The target is a NIPSNAP domain-containing protein from Pseudomonadota.

Target sequence: MIYELKKYTANPGKAEALKQRFQARTMPIFERLGIEVLHCWTEPGAPDAFYYLTRFPSAEARDAALQAFGADPEWKAAKAASETDGPLLAGQTTVALVPTEFSPHEKA

Starting nanobody binder, numbered sequentially along the chain: QVQLVESGGGLVRTGGSLRLSCAASGSLFGDLTHKWYRQAPGLQREWIATIFDDGEVDYASSVEGRFTGSRENEETVYLYLNNLEPEDTAVYYCEVFDSGTGKSYWGQGTQVTVSS

This is the structural model for those sequences.
């Protein structure tokens, strides 16, 4: 199992649109493509920040699933429709993670 | 202090190609996201591509299939402009977002002119 923590930073004024797109479009498309979202968070004191955790069986499975997501026609249409006035994201960061032996739930 | 330098603009005939580059330097602290915009005379600035820290690229529909973005390293990205048309004539700008500071920085732009 590998995990991927993403942090999205929204452009000014775009934080709610970003979260709404994620809930309404991104998550259902992830589910259809077999991308498991474990949790989503906001950060107190940082209203433009949005985090989510995904899990994949392997690095190869992650690469294939994310490539399928980026090429997905439904996602491309949703992204284009939401970004007629420019991108919602100012930027993102990605951290790949593996569980430790002492993780309280899933172990390496 | 942060500096962004765009380069690679110029005059090219319809159907031609150019490579633009954007190099960021200075006091940068986090992962960088680069964006390309363009502005033709008398028009609003238009977003055309985002190059994320991991090298993934998003494109505006107006340029998808013709323009290709790539990341050379943490500070430098390219935008390859292919099959250029006169409507692509604009000043092309780079913006970089530093995740460490939460701030964006802009370059001065590079002129692209496509002749008939």
């Amino acid at each position: 199992m590998i995990y991927e923590l993403k942090k999205y930073t929204a452009n000014p004024g775009k934080a709610e649109a970003l979260k709404q797109r994620f809930q309404a479009r991104t998550m259902p498309i992830f589910e259809r493509l077999g991308i498991e979202v474990l949790h989503c968070w906001t950060e107190p004191g940082a209203p433009d920040a949005f985090y989510y955790l995904t899990r994949f069986p392997s690095a190869e499975a992650r690469d294939a699933a994310l490539q399928a997501f980026g090429a997905d026609p439904e996602w491309k249409a949703a992204k284009a429709a939401s970004e007629t006035d420019g991108p919602l994201l100012a930027g993102q960061t990605t951290v790949a993670l593996v569980p430790t032996e002492f993780s309280p739930h899933e172990k390496a | 202090q942060v500096q962004l330098v765009e380069s690679g603009g110029g005059l090219v005939r319809t159907g031609g190609s150019l490579r633009l580059s954007c190099a960021a330097s200075g006091s940068l602290f986090g992962d960088l996201t680069h964006k390309w915009y363009r502005q033709a005379p008398g028009l609003q600035r238009e977003w055309i591509a985002t190059i994320f820290d991991d090298g993934e690229v998003d494109y505006a529909s107006s340029v998808e299939g013709r323009f290709t973005g790539s990341r050379e390293n943490e500070e430098t990205v390219y935008l390859y402009l292919n099959n250029l048309e006169p409507e692509d004539t604009a000043v092309y700008y780079c913006e970089v977002f530093d995740s460490g500071t939460g701030k964006s920085y802009w370059g001065q732009g590079t002129q692209v002119t496509v002749s008939s």

All structures and outcomes here are computational predictions, not measurements, and real binding may differ.

What does D58Q do in the binder's CDR2?

Result: The variant ranks lower. Asp58 packs against the target's Lys79, a helix residue, and forms a salt bridge with it. With Gln58, the binder cannot be placed reliably, probably because a neutral amide cannot supply that charge pairing.

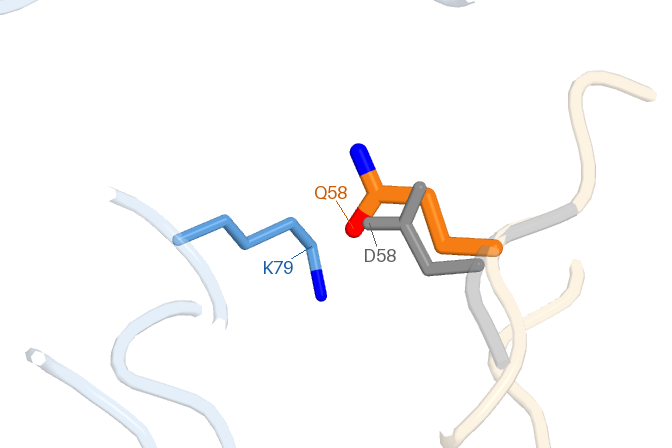
D58Q is shown near the target's Lys79, with the old side chain gray, the new one orange and target residues blue. Throughout, dashed lines are the polar contacts of just the one model drawn; the text goes by what most predictions agree on, which may be fewer bonds.

How does F52H, also in CDR2, fare?

Result: It is predicted to impair binding severely. Phe52 rests against the target's Leu89 and Gln92, while His52 gives no dependable pose. A smaller, more polar ring is likely a poor partner for the leucine.

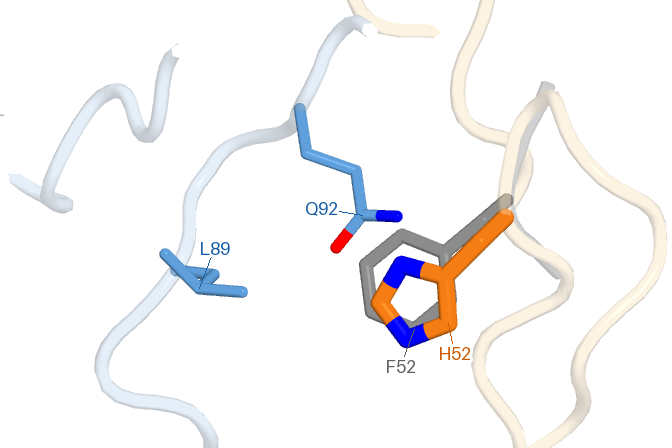
F52H is shown with the target's Leu89 and Gln92.

What happens with D53N, one residue along?

Result: This replacement is predicted to improve binding, and it enters the parent sequence. Asp53 only grazes the target's Gln92, Thr93 and Thr94, whereas Asn53 packs on Thr93 and makes a backbone-to-backbone hydrogen bond with Gln92. The binder's Phe52 gains contact with Gly91 and its Asp54 packs and hydrogen-bonds with Gln92, although its Lys35 stops packing on Pro87. Removing the charge may let CDR2 settle against this target strand.

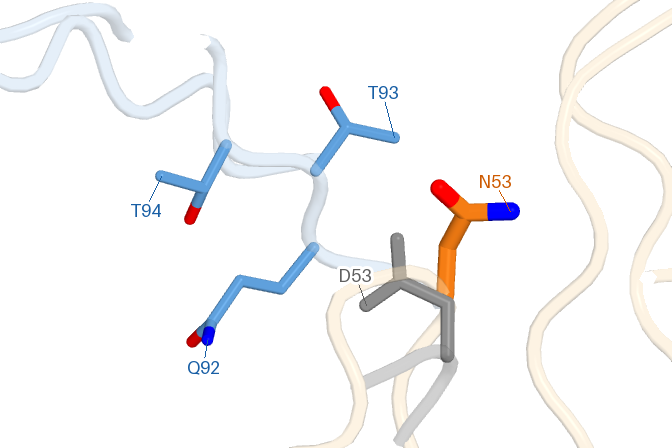
D53N is shown with the target's Gln92, Thr93 and Thr94.

What is the effect of S99G in CDR3?

Result: The variant ranks higher and becomes the parent sequence. Ser99 has no lasting target contact, and Gly99 merely brushes the target's Lys7. Elsewhere, the binder's Asp54 gains a salt bridge with the target's Lys6. Glycine's flexibility might allow a small adjustment, but the local contacts explain little.

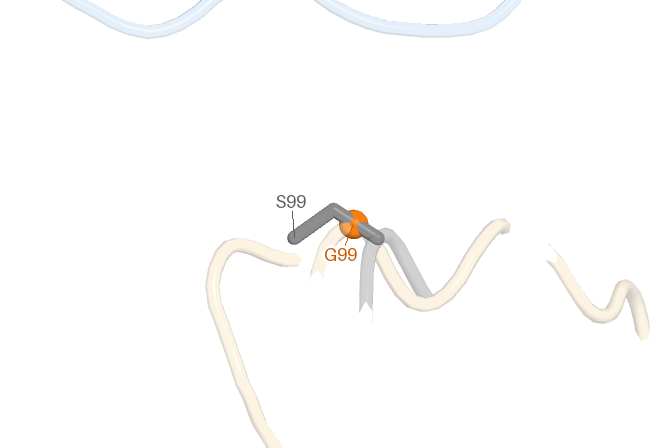
S99G is shown, with no target residue close enough to be drawn.

How does the design respond to T33I in CDR1?

Result: It ranks far lower. Thr33 packs on the target's Gly91, and with Ile33 the complex has no convincing arrangement. Glycine lets a partner come very near the backbone, so there may be no room for the bulkier isoleucine.

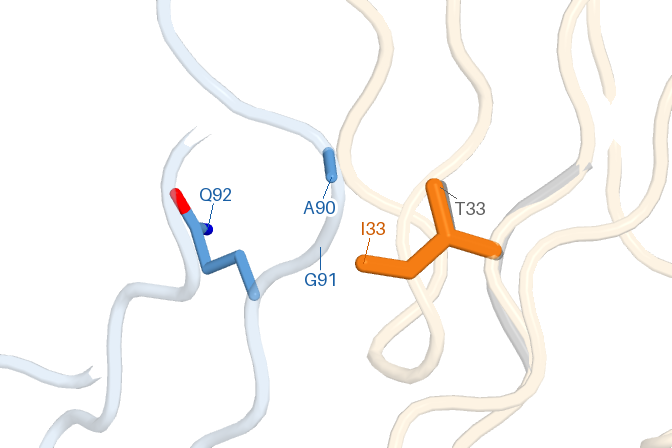
T33I, laid onto the earlier design's pose, is shown with the target's Ala90, Gly91 and Gln92.

And T33S at the same position?

Result: The replacement is predicted to be helpful and is kept. Where threonine packs on the target's Gly91, Ser33 only skims Ala90, Gly91 and Gln92, and the salt bridge from the binder's Asp54 to Lys6 disappears. A gain despite lighter contact suggests that dropping threonine's methyl group relieves crowding.

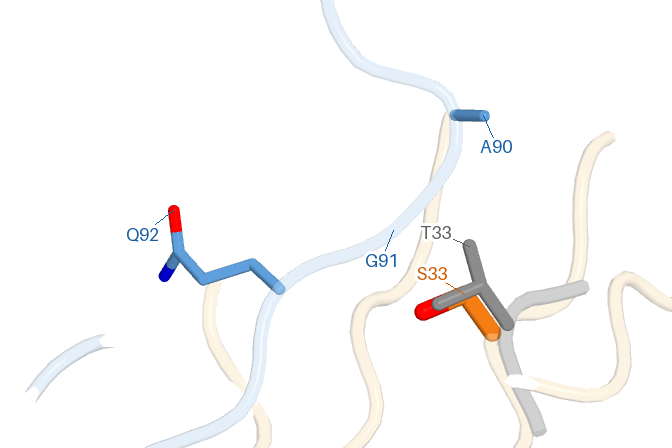
T33S is shown with the target's Ala90, Gly91 and Gln92.

What follows from S33G+K35D in CDR1?

Result: The pair is predicted to diminish binding sharply. In the parent sequence, Ser33 lies lightly against the target's Ala90 to Gln92, and Lys35 hydrogen-bonds to the target's Asn11. The variant yields no trustworthy pose. Aspartate is shorter than lysine and cannot donate that bond, while glycine may loosen the loop, so either could be responsible.

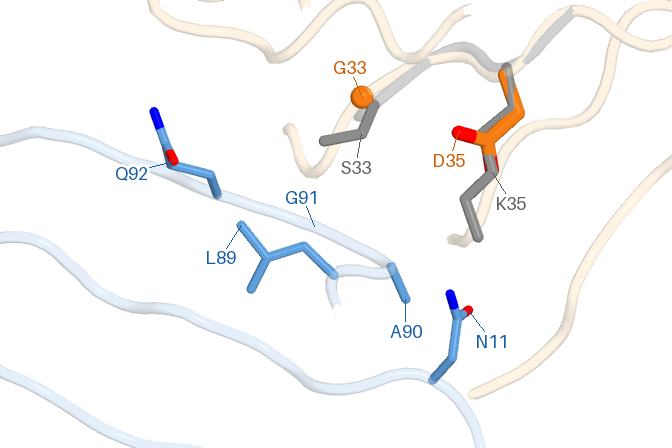
S33G+K35D, laid onto the earlier design's pose, is shown with the target's Asn11, Leu89, Ala90, Gly91 and Gln92.

Where does E56L+Y59N in CDR2 leave the design?

Result: It ranks much lower. Glu56 hydrogen-bonds to the target's Gln92, which the nonpolar Leu56 only grazes. Tyr59 brushes the target's Lys79, while Asn59 has no persistent contact. The binder's Lys35 gains a hydrogen bond to the backbone of the target's Leu89. Losing the Gln92 bond is a plausible cause, but the replacements are not tested separately.

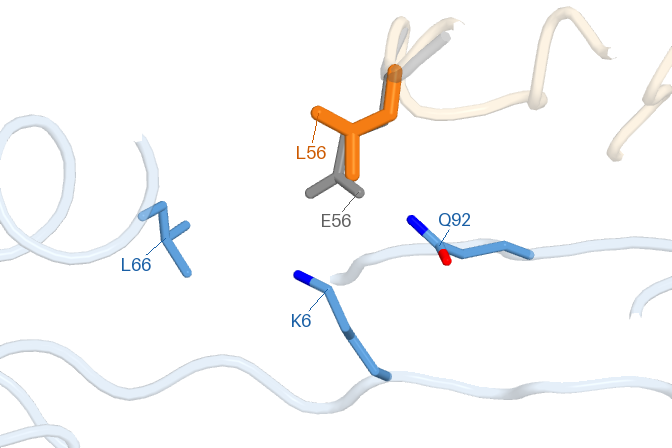
E56L is shown with the target's Lys6, Leu66 and Gln92.

What does F52N do in CDR2?

Result: It is predicted to be very harmful. Phe52 now covers the target's Leu89, Gly91 and Gln92, and the binder's placement becomes uncertain with Asn52. As with histidine, the likely problem is the loss of a broad hydrophobic face.

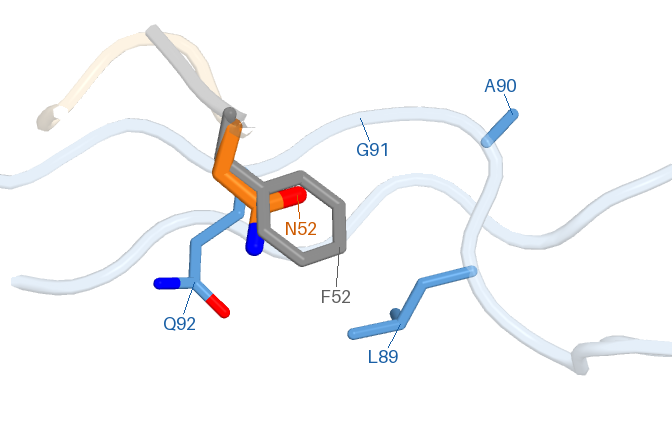
F52N, laid onto the earlier design's pose, is shown with the target's Leu89, Ala90, Gly91 and Gln92.

How does G99D in CDR3 compare?

Result: It is predicted to be harmless but brings no clear gain, so Gly99 stays. Glycine scarcely reaches the target's Lys7, whereas Asp99 forms a salt bridge with it, and the binder's Asp54 adds packing on the target's Thr93. The attraction may be offset by the cost of stripping water from the charges.

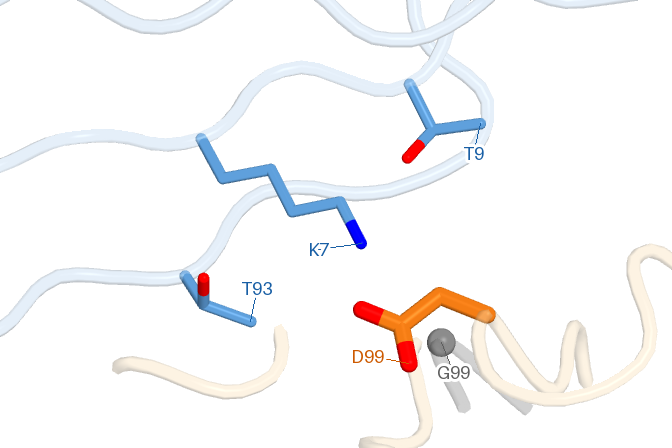
G99D is shown with the target's Lys7, Thr9 and Thr93.

What about S33A in CDR1?

Result: The variant ranks about level with the parent sequence, which keeps Ser33. Alanine retains serine's faint contact with the target's Ala90 and Gly91, though not with Gln92. Small size seems to matter more here than the hydroxyl group.

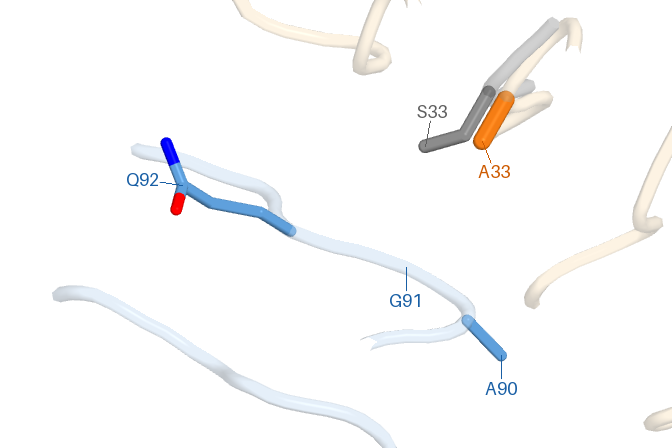
S33A is shown with the target's Ala90, Gly91 and Gln92.

What comes of G100R+G102N in CDR3?

Result: Together they are predicted to boost binding, and both join the parent sequence. Neither glycine holds a target contact. Arg100 makes none either, and Asn102 just reaches the target's Thr9. These contacts do not explain the gain. Replacing glycines could steady the loop, but neither change can be credited alone.

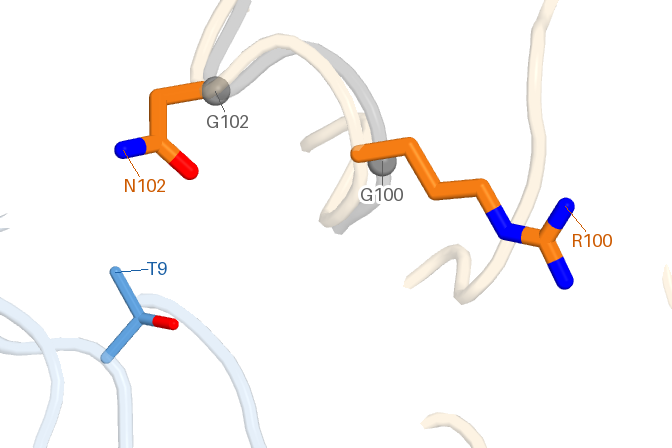
G100R+G102N is shown with the target's Thr9.

How does D54S+F97S, spanning CDR2 and CDR3, fare?

Result: The variant ranks far lower. Asp54 packs along the target's Gln92 to Thr94 and hydrogen-bonds to Gln92 and Thr94, while Phe97 lies on the target's Thr9, Ala90 and Gly91. With serine at both positions, no reliable pose emerges. Losing the carboxylate, the aromatic surface or both could account for this.

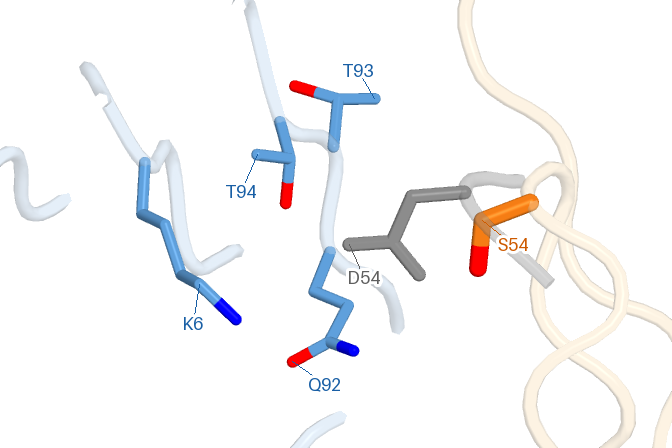
D54S is shown with the target's Lys6, Gln92, Thr93 and Thr94.

What is the outcome of F52D in CDR2?

Result: Binding is predicted to be greatly impaired. Phe52 packs against the target's Leu89, Gly91 and Gln92, but Asp52 leaves the binder without a well-defined position. A short, charged side chain presumably cannot cover this patch, in line with the other polar replacements here.

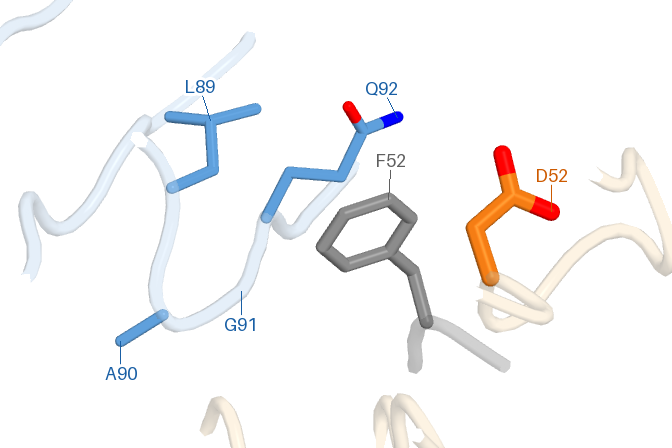
F52D is shown with the target's Leu89, Ala90, Gly91 and Gln92.

What happens when S33T+N53D restores the starting residues at these CDR1 and CDR2 positions?

Result: The variant ranks much lower. Thr33 replaces serine's light touch with packing on the target's Gly91 and a hydrogen bond to the Gln92 backbone. Asp53 still packs on Thr93 but lacks asparagine's backbone bond to Gln92. The binder's Phe52 loses Gly91, and its Lys35 trades the Asn11 bond and Ala90 packing for Pro87 packing and bonds to the Leu89 and Ala90 backbone. The interface appears to shift unfavorably despite its new hydrogen bonds, consistent with the earlier single replacements.

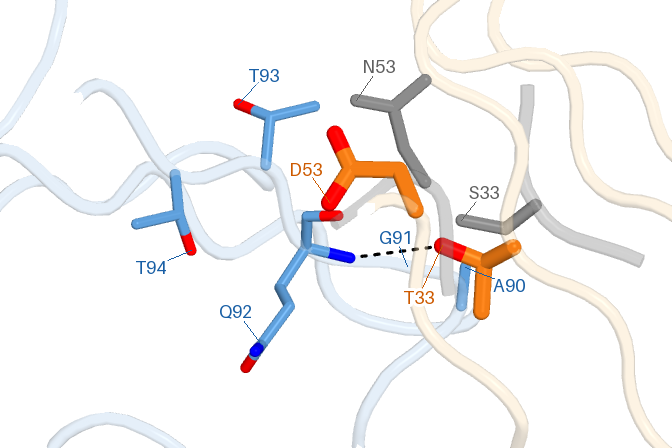
S33T+N53D is shown with the target's Ala90, Gly91, Gln92, Thr93 and Thr94.

What does N53L do in CDR2?

Result: It is predicted to be strongly harmful. Leu53 keeps the packing on the target's Thr93 but loses the backbone bond to Gln92, and the binder's Phe97 leaves Gly91. This happens even as the binder's Asp31 gains a salt bridge to the target's Lys7, its Ser33 bonds to the Ala90 backbone and its Phe52 packs on Ala90. Asparagine may favor a loop shape for backbone pairing that neither leucine nor aspartate supports.

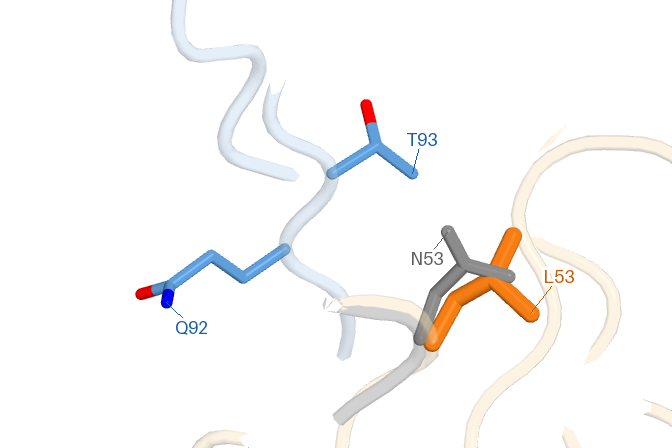
N53L is shown with the target's Gln92 and Thr93.

And D54H, next to it in CDR2?

Result: The variant ranks far lower. Asp54 engages the target's Gln92, Thr93 and Thr94, whereas His54 meets only Thr94, packing on it and bonding to its backbone. The binder's Asn53 loses its backbone bond to Gln92 and its Lys35 stops packing on Ala90, though the Gly99 backbone gains a bond to the target's Lys7. The larger ring probably disturbs the fit of CDR2 along the strand.

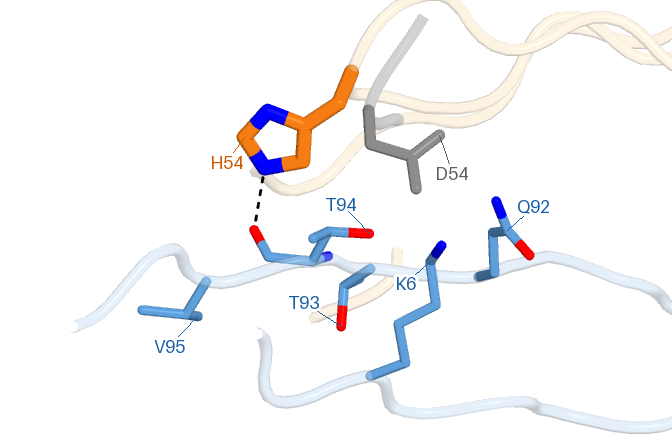
D54H is shown with the target's Lys6, Gln92, Thr93, Thr94 and Val95.

The best design carries T33S+D53N+S99G+G100R+G102N. It ranks far higher than the start, and its interface is predicted with confidence.

Final sequence: QVQLVESGGGLVRTGGSLRLSCAASGSLFGDLSHKWYRQAPGLQREWIATIFNDGEVDYASSVEGRFTGSRENEETVYLYLNNLEPEDTAVYYCEVFDGRTNKSYWGQGTQVTVSS

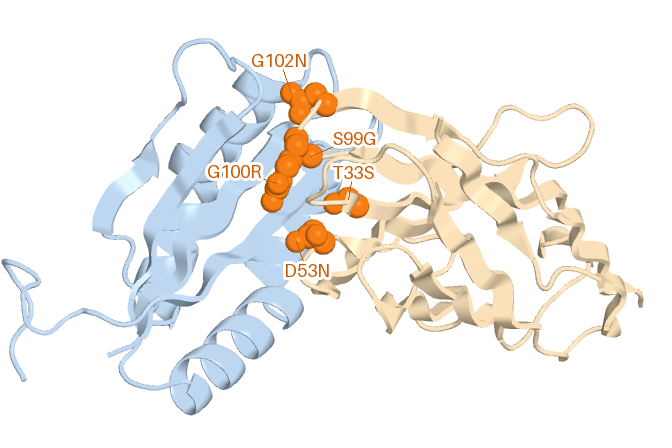
The whole final complex is shown with the target pale blue, the binder pale orange and side chains that differ from the start as orange spheres.

The predictions favor a binder that fits closely along the target's Leu89 to Thr94. On the binder, they favor hydrophobic, aromatic Phe52 over Leu89 and Gly91, a small serine or alanine at position 33, and Asn53 with its backbone paired to Gln92. Compact, acidic Asp54 suits Gln92 and Thr94, and Asp58 supplies a negative charge for Lys79, although the target's Glu83 is also near.

The binder's Lys35, Glu56 and Phe97 contact the target's Asn11, Gln92 and Ala90, respectively, and look worth keeping, but they are replaced only in pairs. Its Asp31 on Thr93 and framework Trp47 on Pro87 are untested. In CDR3, glycine or aspartate suits position 99, and Arg100 with Asn102 is favored for unclear reasons.

The predictions argue against bulk at binder position 33, polar residues at 52, aspartate or leucine at 53, histidine at 54 and loss of the charge at 58. New hydrogen bonds or salt bridges elsewhere do not appear to make up for disturbing the fit around the target's Gly91 and Gln92.